# An antibody Fv against anthranilate synthase

We begin with an antibody Fv that sits across a group of loops and strands on its target, anthranilate synthase.

The starting design: VH: QVQLVQSGAEVKKPGASVKVSCKASGYDSDIMLINWMRQAPGQGLEWMGWIVNNPDRTKYADKFQGRVTFTLDTSISTAYMELSRLRSDDTAVYYCARRGEGITVLAYWGQGTLVTVSS VL: DVVMTQSPLSLPVTLGQPASISCRSSQSLNDFFGPRYLHWYLQKPGQSPQLLIYKVSNRASGVPDRFSGSGSGTDFTLKISRVEAEDVGVYYCMQGLGSIYTFGQGTKLEIK

The target sequence: MVEVLVIDNIDSFVYNLVQYIGELGAKPKVKINDISIEKIKTLNPEKIVISPGPGRPENAGNIIKIIQEFGPKIPILGVCLGHQGIAVAFDGTVGLSKNLMHGKVSVIKHDGKGIFKGIKNPFEGTRYHSLVVEEETLPDCFEVSARAIDEFEEIMAMRHKDFPIKGVQFHPESILTEEGKKIIKNFLDGE

A model of the two together, with the target as the first chain:
């Protein structure tokens, strides 16, 4: 049974994410984002999931430090704010989305690799964000793995080229996200 | 309307430094990301790097690492490029540029600043 | 770093005739959507560069439809179906892969 630490960025829907993780046969443990590096070492999780949340990733407790410390060693999935935190942890930037999406569905195309293995392409995914990872400053250690199908083509997912770190801008935990549970399953399965 | 307005031409001696300004206006973003290029007389365009705020980051092309410094003053929407230990082959027109809306590419360019380095 | 190679470097053209400029990169400029990171600029005499074609084949605002871009992977082409006097200048391809910009050497287009 895979032990998963879920870092809660004070997200209204974090327990949808926790529920999917549990239903998929993993053992989720939830801690708020101010958890110390030393406490995480003591917990010794097999995987880390960083939840959505409000505001800018730089102000989300310890998530930047957590990503920097554990990302090279332990698989990390960042969702929305967590995805943005992954970019910032590796010297990327976030800016205002060109298409402000609160509770709306976008059509998302992906590369069919990693967490997108066997996922419908394109698929509909729910977006709840005003910020997006800026592609012009995207660190070279990341590759883009999904984009919105629209005139802005904003980054919807990325992966680190060397470390087991993945981020998604959309919400796989939403019931409106097609195959969102399967995307989470792929992460838990080591994809 | 997005505009980038650069400081005027400069004449410098070898070994000196030059600081070129680039004032941006007319865009709707709290992110100020400015790229710098140069073009020696009769030569092609050469990218020097970029600077962005929020969080503050810089990227320098390898050729200029250690000689160029970018800064921003977001209170007056102005970027600066400072090139030190000038040589005669640094004589060039220096441009600032930024991306446009939608799919990102360098769409808006300053008018250029001629820097002449002569002994 | 990505190396960008343009050909020809000098392009004399008779007014009203077609012109074609080639750009080759040392690395693929595709993403999973296809060709993406290649752009074209025109620098008219005495002016700053201006965006002509972005994302391989999309004309920037105000660019006449006699200009077209194509290509994929490492090989890209800019075409002008009928050269006009106002098209004189230096054409650059530029790549944007990895948040680093690299220009080709430039192609000087002249009316002969």

Binder residues carry H: or L: for the heavy or light chain and are numbered sequentially along each chain; target residues have no prefix. CDR-H1 and CDR-H2 lie over R56 and the stretch from V88 to G95. CDR-L1 covers the strands bearing K109, H110 and V144 to R147. Both chains meet at the acidic loop of E134, E135 and E136, and both reach E153.

Every structure and binding outcome here comes from computation rather than experiment. We compare each candidate with the template, meaning the best design so far.

## 1. L:F32→S

We start in CDR-L1, where L:F32 rests against K109, H110, D111 and V144 to A146. Were the binder to take on L:F32→S, the predicted result would be a large improvement in binding. This becomes our template.

The serine only grazes D111 and V144, but its neighbor L:F33 gains contact with S145 and A146. Two adjacent rings probably compete for this surface, and removing one lets the other settle.

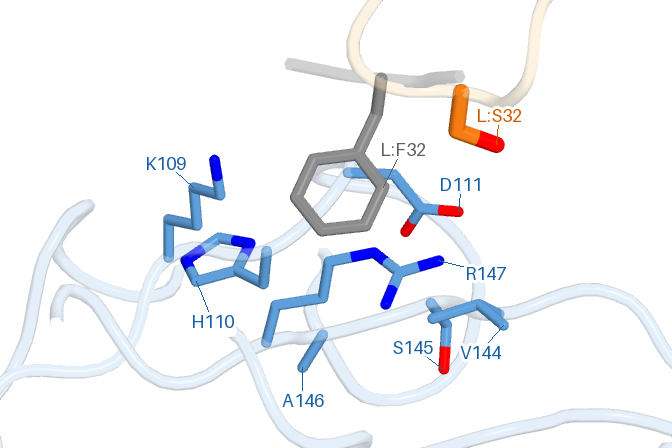
L:F32→S beside K109 to D111 and V144 to R147, with the old side chain gray, the new one orange and target residues blue. Each close-up shows one of several predicted models, with close polar atoms joined by dashes; the description keeps to bonds found in a majority of the models.

## 2. L:G98→S/L:I100→R

In CDR-L3, L:G98 just brushes D140, and L:I100 has no lasting target contact. For L:G98→S/L:I100→R, predicted binding to the target is higher, and we keep both mutations.

L:S98 now lies against D140, while L:R100 still finds no steady partner. The serine may fill a small gap, and the arginine's charge may suit this acidic face, but we cannot separate their effects.

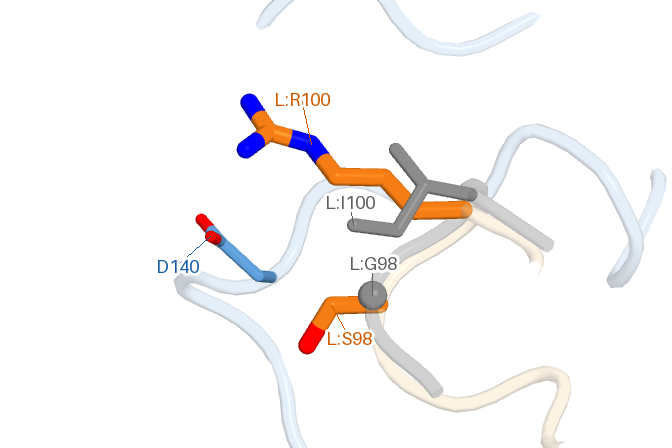
L:G98→S/L:I100→R, shown with D140.

## 3. H:T104→R

H:T104, in CDR-H3, makes no consistent contact with the target. The H:T104→R variant is predicted to bind the target worse, so the template stands.

The arginine hardly reaches E136. L:Y37 gains a hydrogen bond to R147, but H:I103 comes away from F152 and E153. The longer side chain seems to disturb its loop without earning a salt bridge.

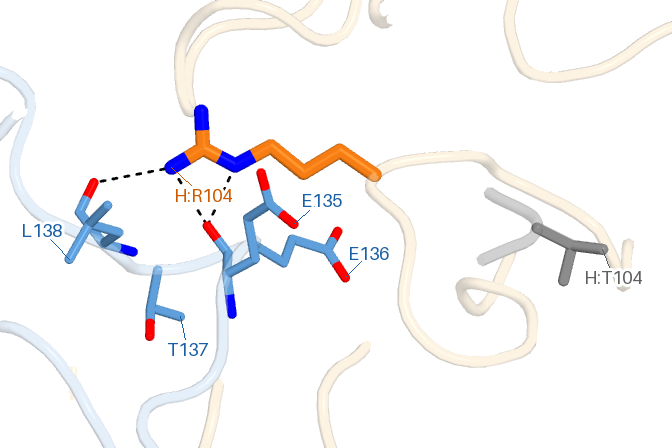
H:T104→R near E135 to L138, with the old binder laid onto the new pose.

## 4. H:I31→Q

Over in CDR-H1, H:I31 leans on G95, in a target strand. The predicted affinity class for H:I31→Q is improved, and the mutation joins the template.

Glutamine forms hydrogen bonds with T93 and the backbone of V94. A plausible reading is that it engages this strand more fully than isoleucine, whose branch next to the backbone limits how it can lie.

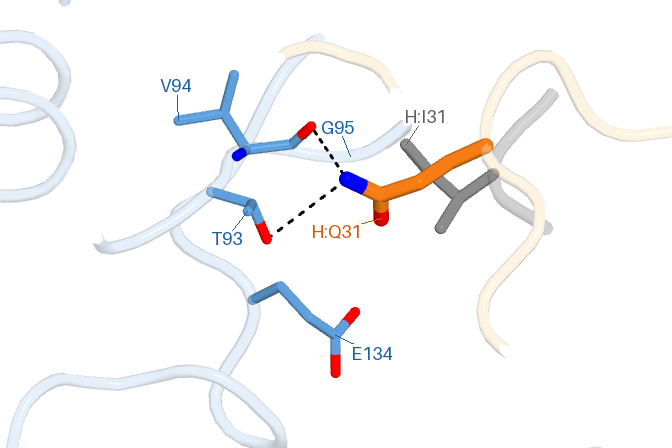
H:I31→Q with T93, V94, G95 and E134.

## 5. H:W50→Y

H:W50, in CDR-H2, sets its ring against T137. Were the binder to take on H:W50→Y, we would expect essentially no change in binding. We keep tryptophan.

Tyrosine also covers T137, so either aromatic ring appears sufficient. New contacts arise elsewhere, including a backbone hydrogen bond between H:N54 and V94, without shifting the outcome.

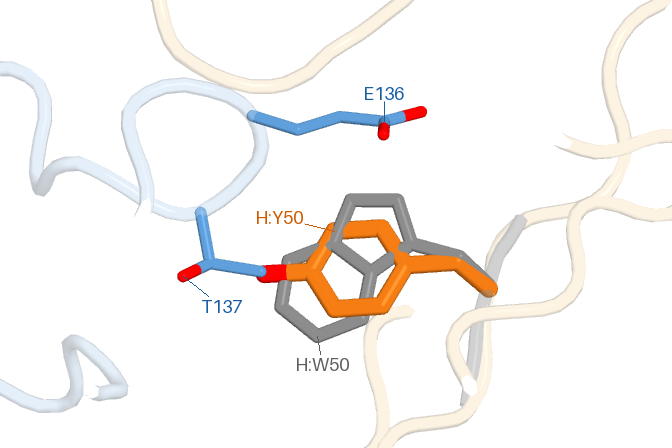
H:W50→Y next to E136 and T137.

## 6. L:F33→Y

L:F33 now nestles among K109, H110, S145, A146 and R147, and tyrosine adds a hydroxyl to that ring. For L:F33→Y, computed binding to the target is far lower. Phenylalanine stays.

Tyrosine retains K109, H110 and R147 and hydrogen-bonds to the S145 backbone, but loses the packing against S145 and A146. H:Q31 also loses its bond to T93. The hydroxyl probably keeps the ring from seating closely, a cost its hydrogen bond does not repay.

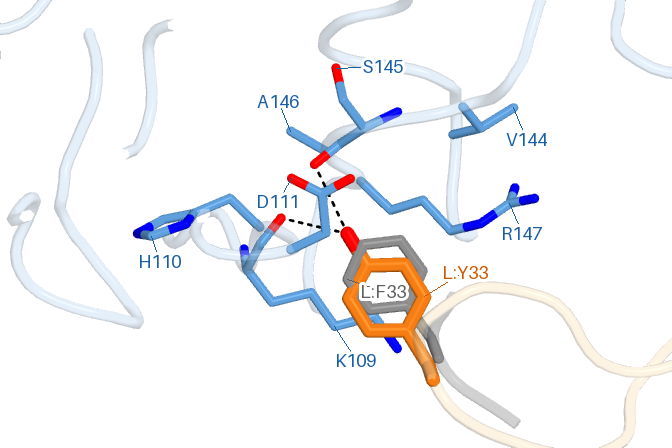
L:F33→Y among K109, H110 and V144 to R147.

## 7. L:R36→N

L:R36, in CDR-L1, forms salt bridges with E135 and E153 while lying against the similarly charged R147. The L:R36→N variant is predicted to bind the target far worse, and we leave it behind.

Asparagine makes neither bridge and only skims R147, and H:I103 loses F152 and E153. Pairing with the glutamates apparently outweighs any repulsion that arginine feels from R147.

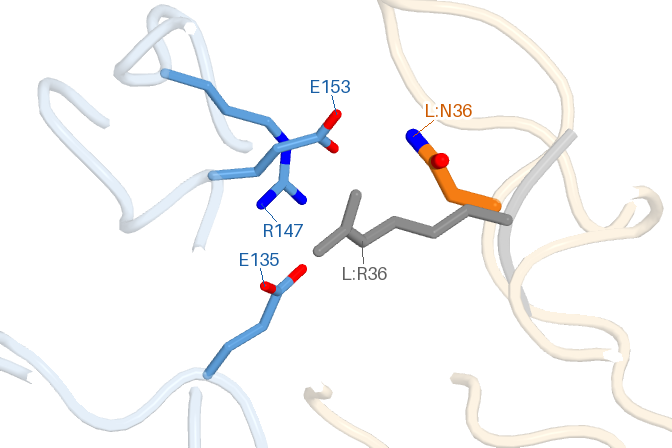
L:R36→N with E135, R147 and E153.

## 8. H:Q31→Y/H:G102→Y

H:Q31 bonds to T93 and the V94 backbone, while H:G102, in CDR-H3, scarcely meets F152. The modelled affinity class for H:Q31→Y/H:G102→Y is compromised, so neither mutation is kept.

H:Y31 bonds to T93 and covers V94, G95 and E134, and H:Y102 rests on F152. Salt bridges appear elsewhere, yet H:N35 loses its bond to E136 and H:I103 leaves F152 and E153. H:Y102 may displace its neighbor, though either tyrosine could be responsible.

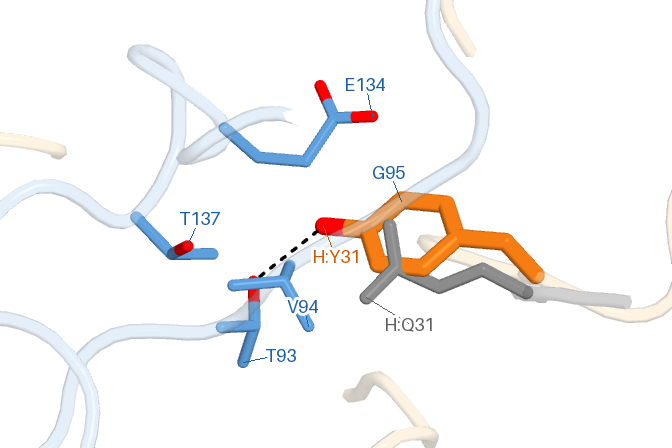
H:Q31→Y beside T93 to G95, E134 and T137.

## 9. L:Y101→K

L:Y101, in CDR-L3, lies against E136 and hydrogen-bonds to it. Were the binder to take on L:Y101→K, the computed result would be an improvement in binding. We carry it forward.

Lysine keeps the packing and forms a salt bridge with E136. Hydrogen bonds also appear from H:N54 to V94 and from L:Y37 to R147. A positive charge likely complements this run of glutamates better than a neutral hydroxyl does.

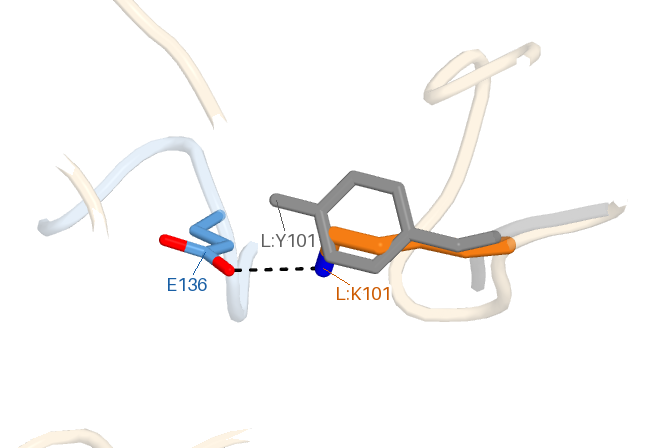
L:Y101→K, shown with E136.

## 10. H:S29→Y

H:S29, in CDR-H1, makes only glancing contact with L96 and K98. For H:S29→Y, predicted binding to the target is about steady, and serine remains.

The ring settles against K98, with no other contacts changing. Leaning on a flexible lysine probably offers little reward.

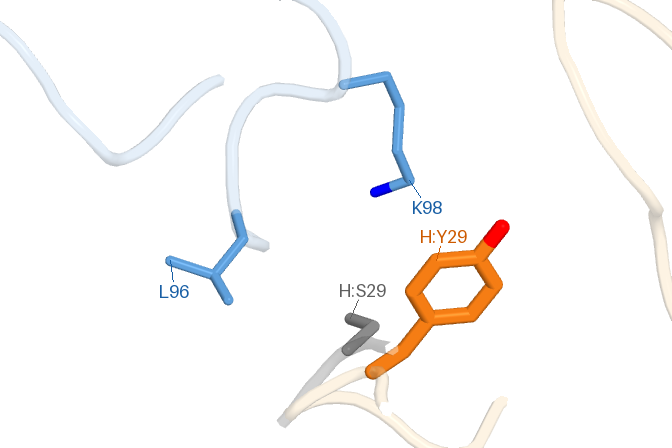
H:S29→Y near L96 and K98.

## 11. H:Q31→L

We return to H:Q31, which bonds to T93 and the V94 backbone and touches G95. The H:Q31→L variant is expected to bind the target about equally, so we retain glutamine.

Leucine trades those hydrogen bonds for packing against V94, G95 and E134. H:D30 gains a bond to the L96 backbone as H:N54 loses its bond to V94. This suggests that fitting the strand matters more than polarity: glutamine and leucine both reach V94, which the starting isoleucine does not.

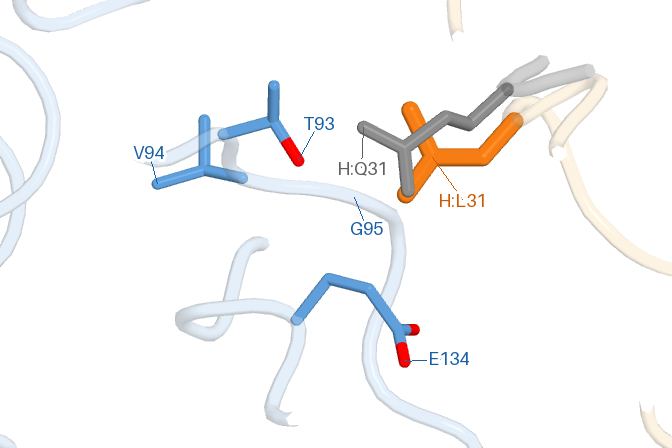
H:Q31→L with T93 to G95 and E134.

## 12. L:S98→Q

In the current template, L:S98 lightly touches E136 and D140. The computed affinity class for L:S98→Q is essentially unaltered, and the template holds.

Glutamine sits more firmly against D140, but L:Y37 loses its bond to R147 and L:K101 its packing against E136. These changes may simply cancel.

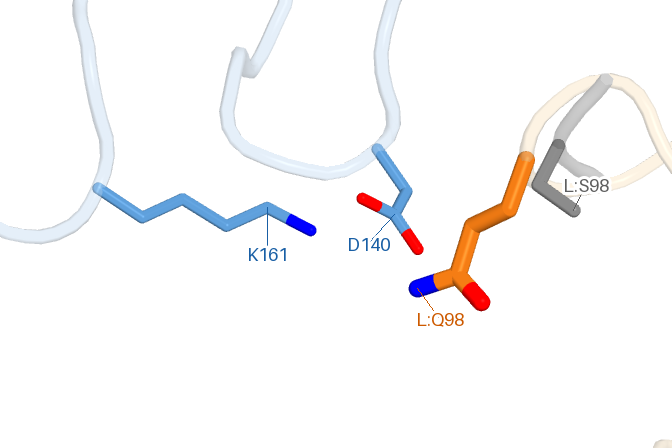
L:S98→Q near D140 and K161.

## 13. L:R36→H

Here again is L:R36, bridging E135 and E153 alongside R147. Were the binder to take on L:R36→H, the predicted result would be a loss of binding. Arginine stays.

Histidine hydrogen-bonds to R147, while L:Y37 loses its own bond there, and both salt bridges disappear. Shorter and mostly neutral, histidine probably lacks the reach and charge these glutamates call for, as asparagine does.

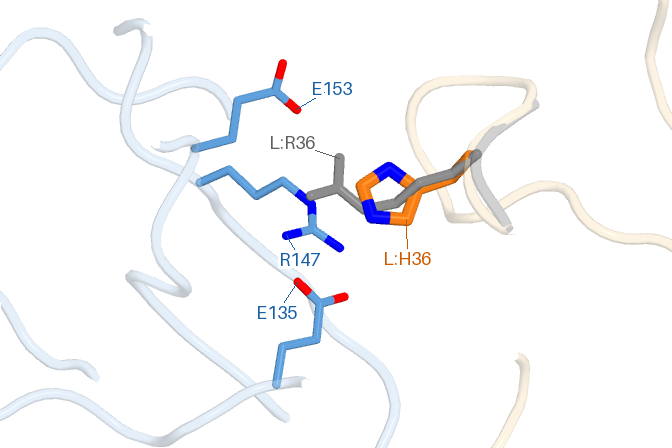
L:R36→H beside E135, R147 and E153.

## 14. H:D30→W/L:K55→Y

H:D30, in CDR-H1, pairs with R56 and touches L96; L:K55, in CDR-L2, pairs with E153. For H:D30→W/L:K55→Y, modelled binding to the target is lower, and we take neither mutation.

H:W30 keeps only the L96 contact, and L:Y55 has no stable partner. H:N54 loses its bond to V94, and H:I103 leaves F152 and E153. The missing salt bridges are a likely cause, though we cannot say which matters more.

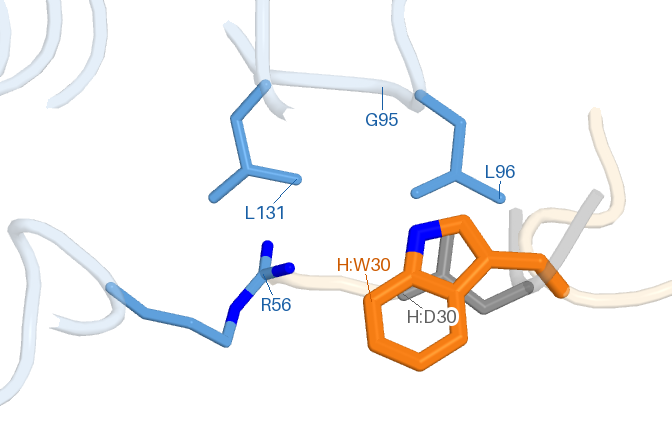
H:D30→W with R56, G95, L96 and L131.

## 15. L:F33→S

Now we put serine at L:F33, whose ring contacts K109, H110 and S145 to R147. The L:F33→S variant is predicted to bind the target far worse. The template is unchanged.

Only a faint contact with K109 survives, so the surface under the ring is probably left uncovered. Notice that the same substitution has the opposite predicted effect next door, at L:F32, where a neighboring ring remains to fill in.

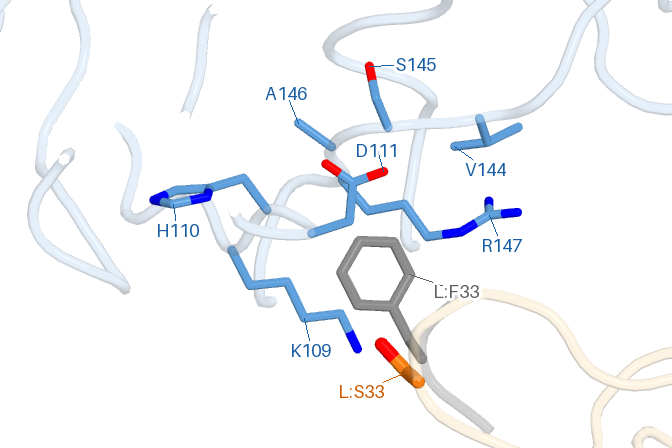
L:F33→S beside K109 to D111 and V144 to R147.

## 16. H:D30→M/H:G102→W

H:D30 holds its salt bridge to R56 and its contact with L96, while H:G102 just grazes E151 and F152. The predicted affinity class for H:D30→M/H:G102→W is compromised, so we set the pair aside.

Methionine makes no steady contact. Tryptophan covers E151 and F152, but H:I103 loses F152, H:L33 loses E134, and H:N54 loses its bond to V94. The missing charge, crowding in CDR-H3, or both could explain the result.

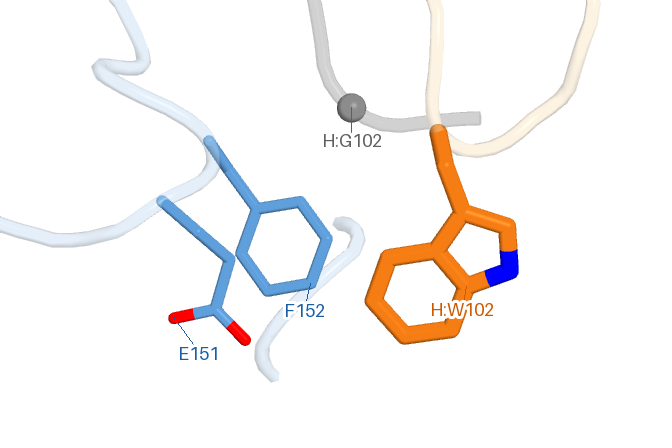
H:G102→W next to E151 and F152.

## The final design and what the target wants

The best design overall is candidate 9, which carries H:I31→Q/L:F32→S/L:G98→S/L:I100→R/L:Y101→K. It is predicted to bind far better than the start, and its interface is modelled with confidence.

Its sequence: VH: QVQLVQSGAEVKKPGASVKVSCKASGYDSDQMLINWMRQAPGQGLEWMGWIVNNPDRTKYADKFQGRVTFTLDTSISTAYMELSRLRSDDTAVYYCARRGEGITVLAYWGQGTLVTVSS VL: DVVMTQSPLSLPVTLGQPASISCRSSQSLNDSFGPRYLHWYLQKPGQSPQLLIYKVSNRASGVPDRFSGSGSGTDFTLKISRVEAEDVGVYYCMQGLSSRKTFGQGTKLEIK

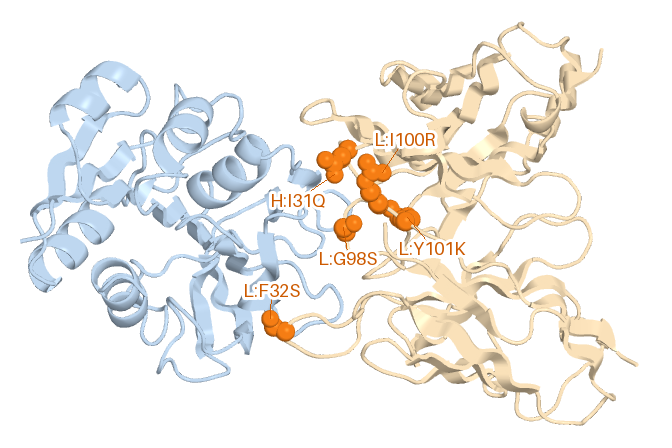
The whole final complex, with the target pale blue, the binder pale orange and side chains that differ from the start as orange spheres.

The predictions favor positive side chains that actually reach the target's glutamates: L:R36 for E135 and E153, and L:K101 for E136. The modelled interface also pairs H:R99 with E134, L:K55 with E153, H:R57 with D91, H:D30 with R56 and L:D31 with R147, though no candidate tests these individually.

On the strands around K109 and A146, the predictions favor phenylalanine at L:33 with a small neighbor at L:32. Along V94 and G95, glutamine or leucine serves at H:31, and T137 accepts tryptophan or tyrosine at H:50. Extra size at H:29 or L:98 brings no clear predicted gain.

They argue against adding a hydroxyl to L:F33, removing its ring, or replacing L:R36 with a shorter, neutral residue. More tentatively, they discourage trading salt bridges for hydrophobic bulk, or placing large side chains beside H:I103, where every such candidate loosens its hold on F152.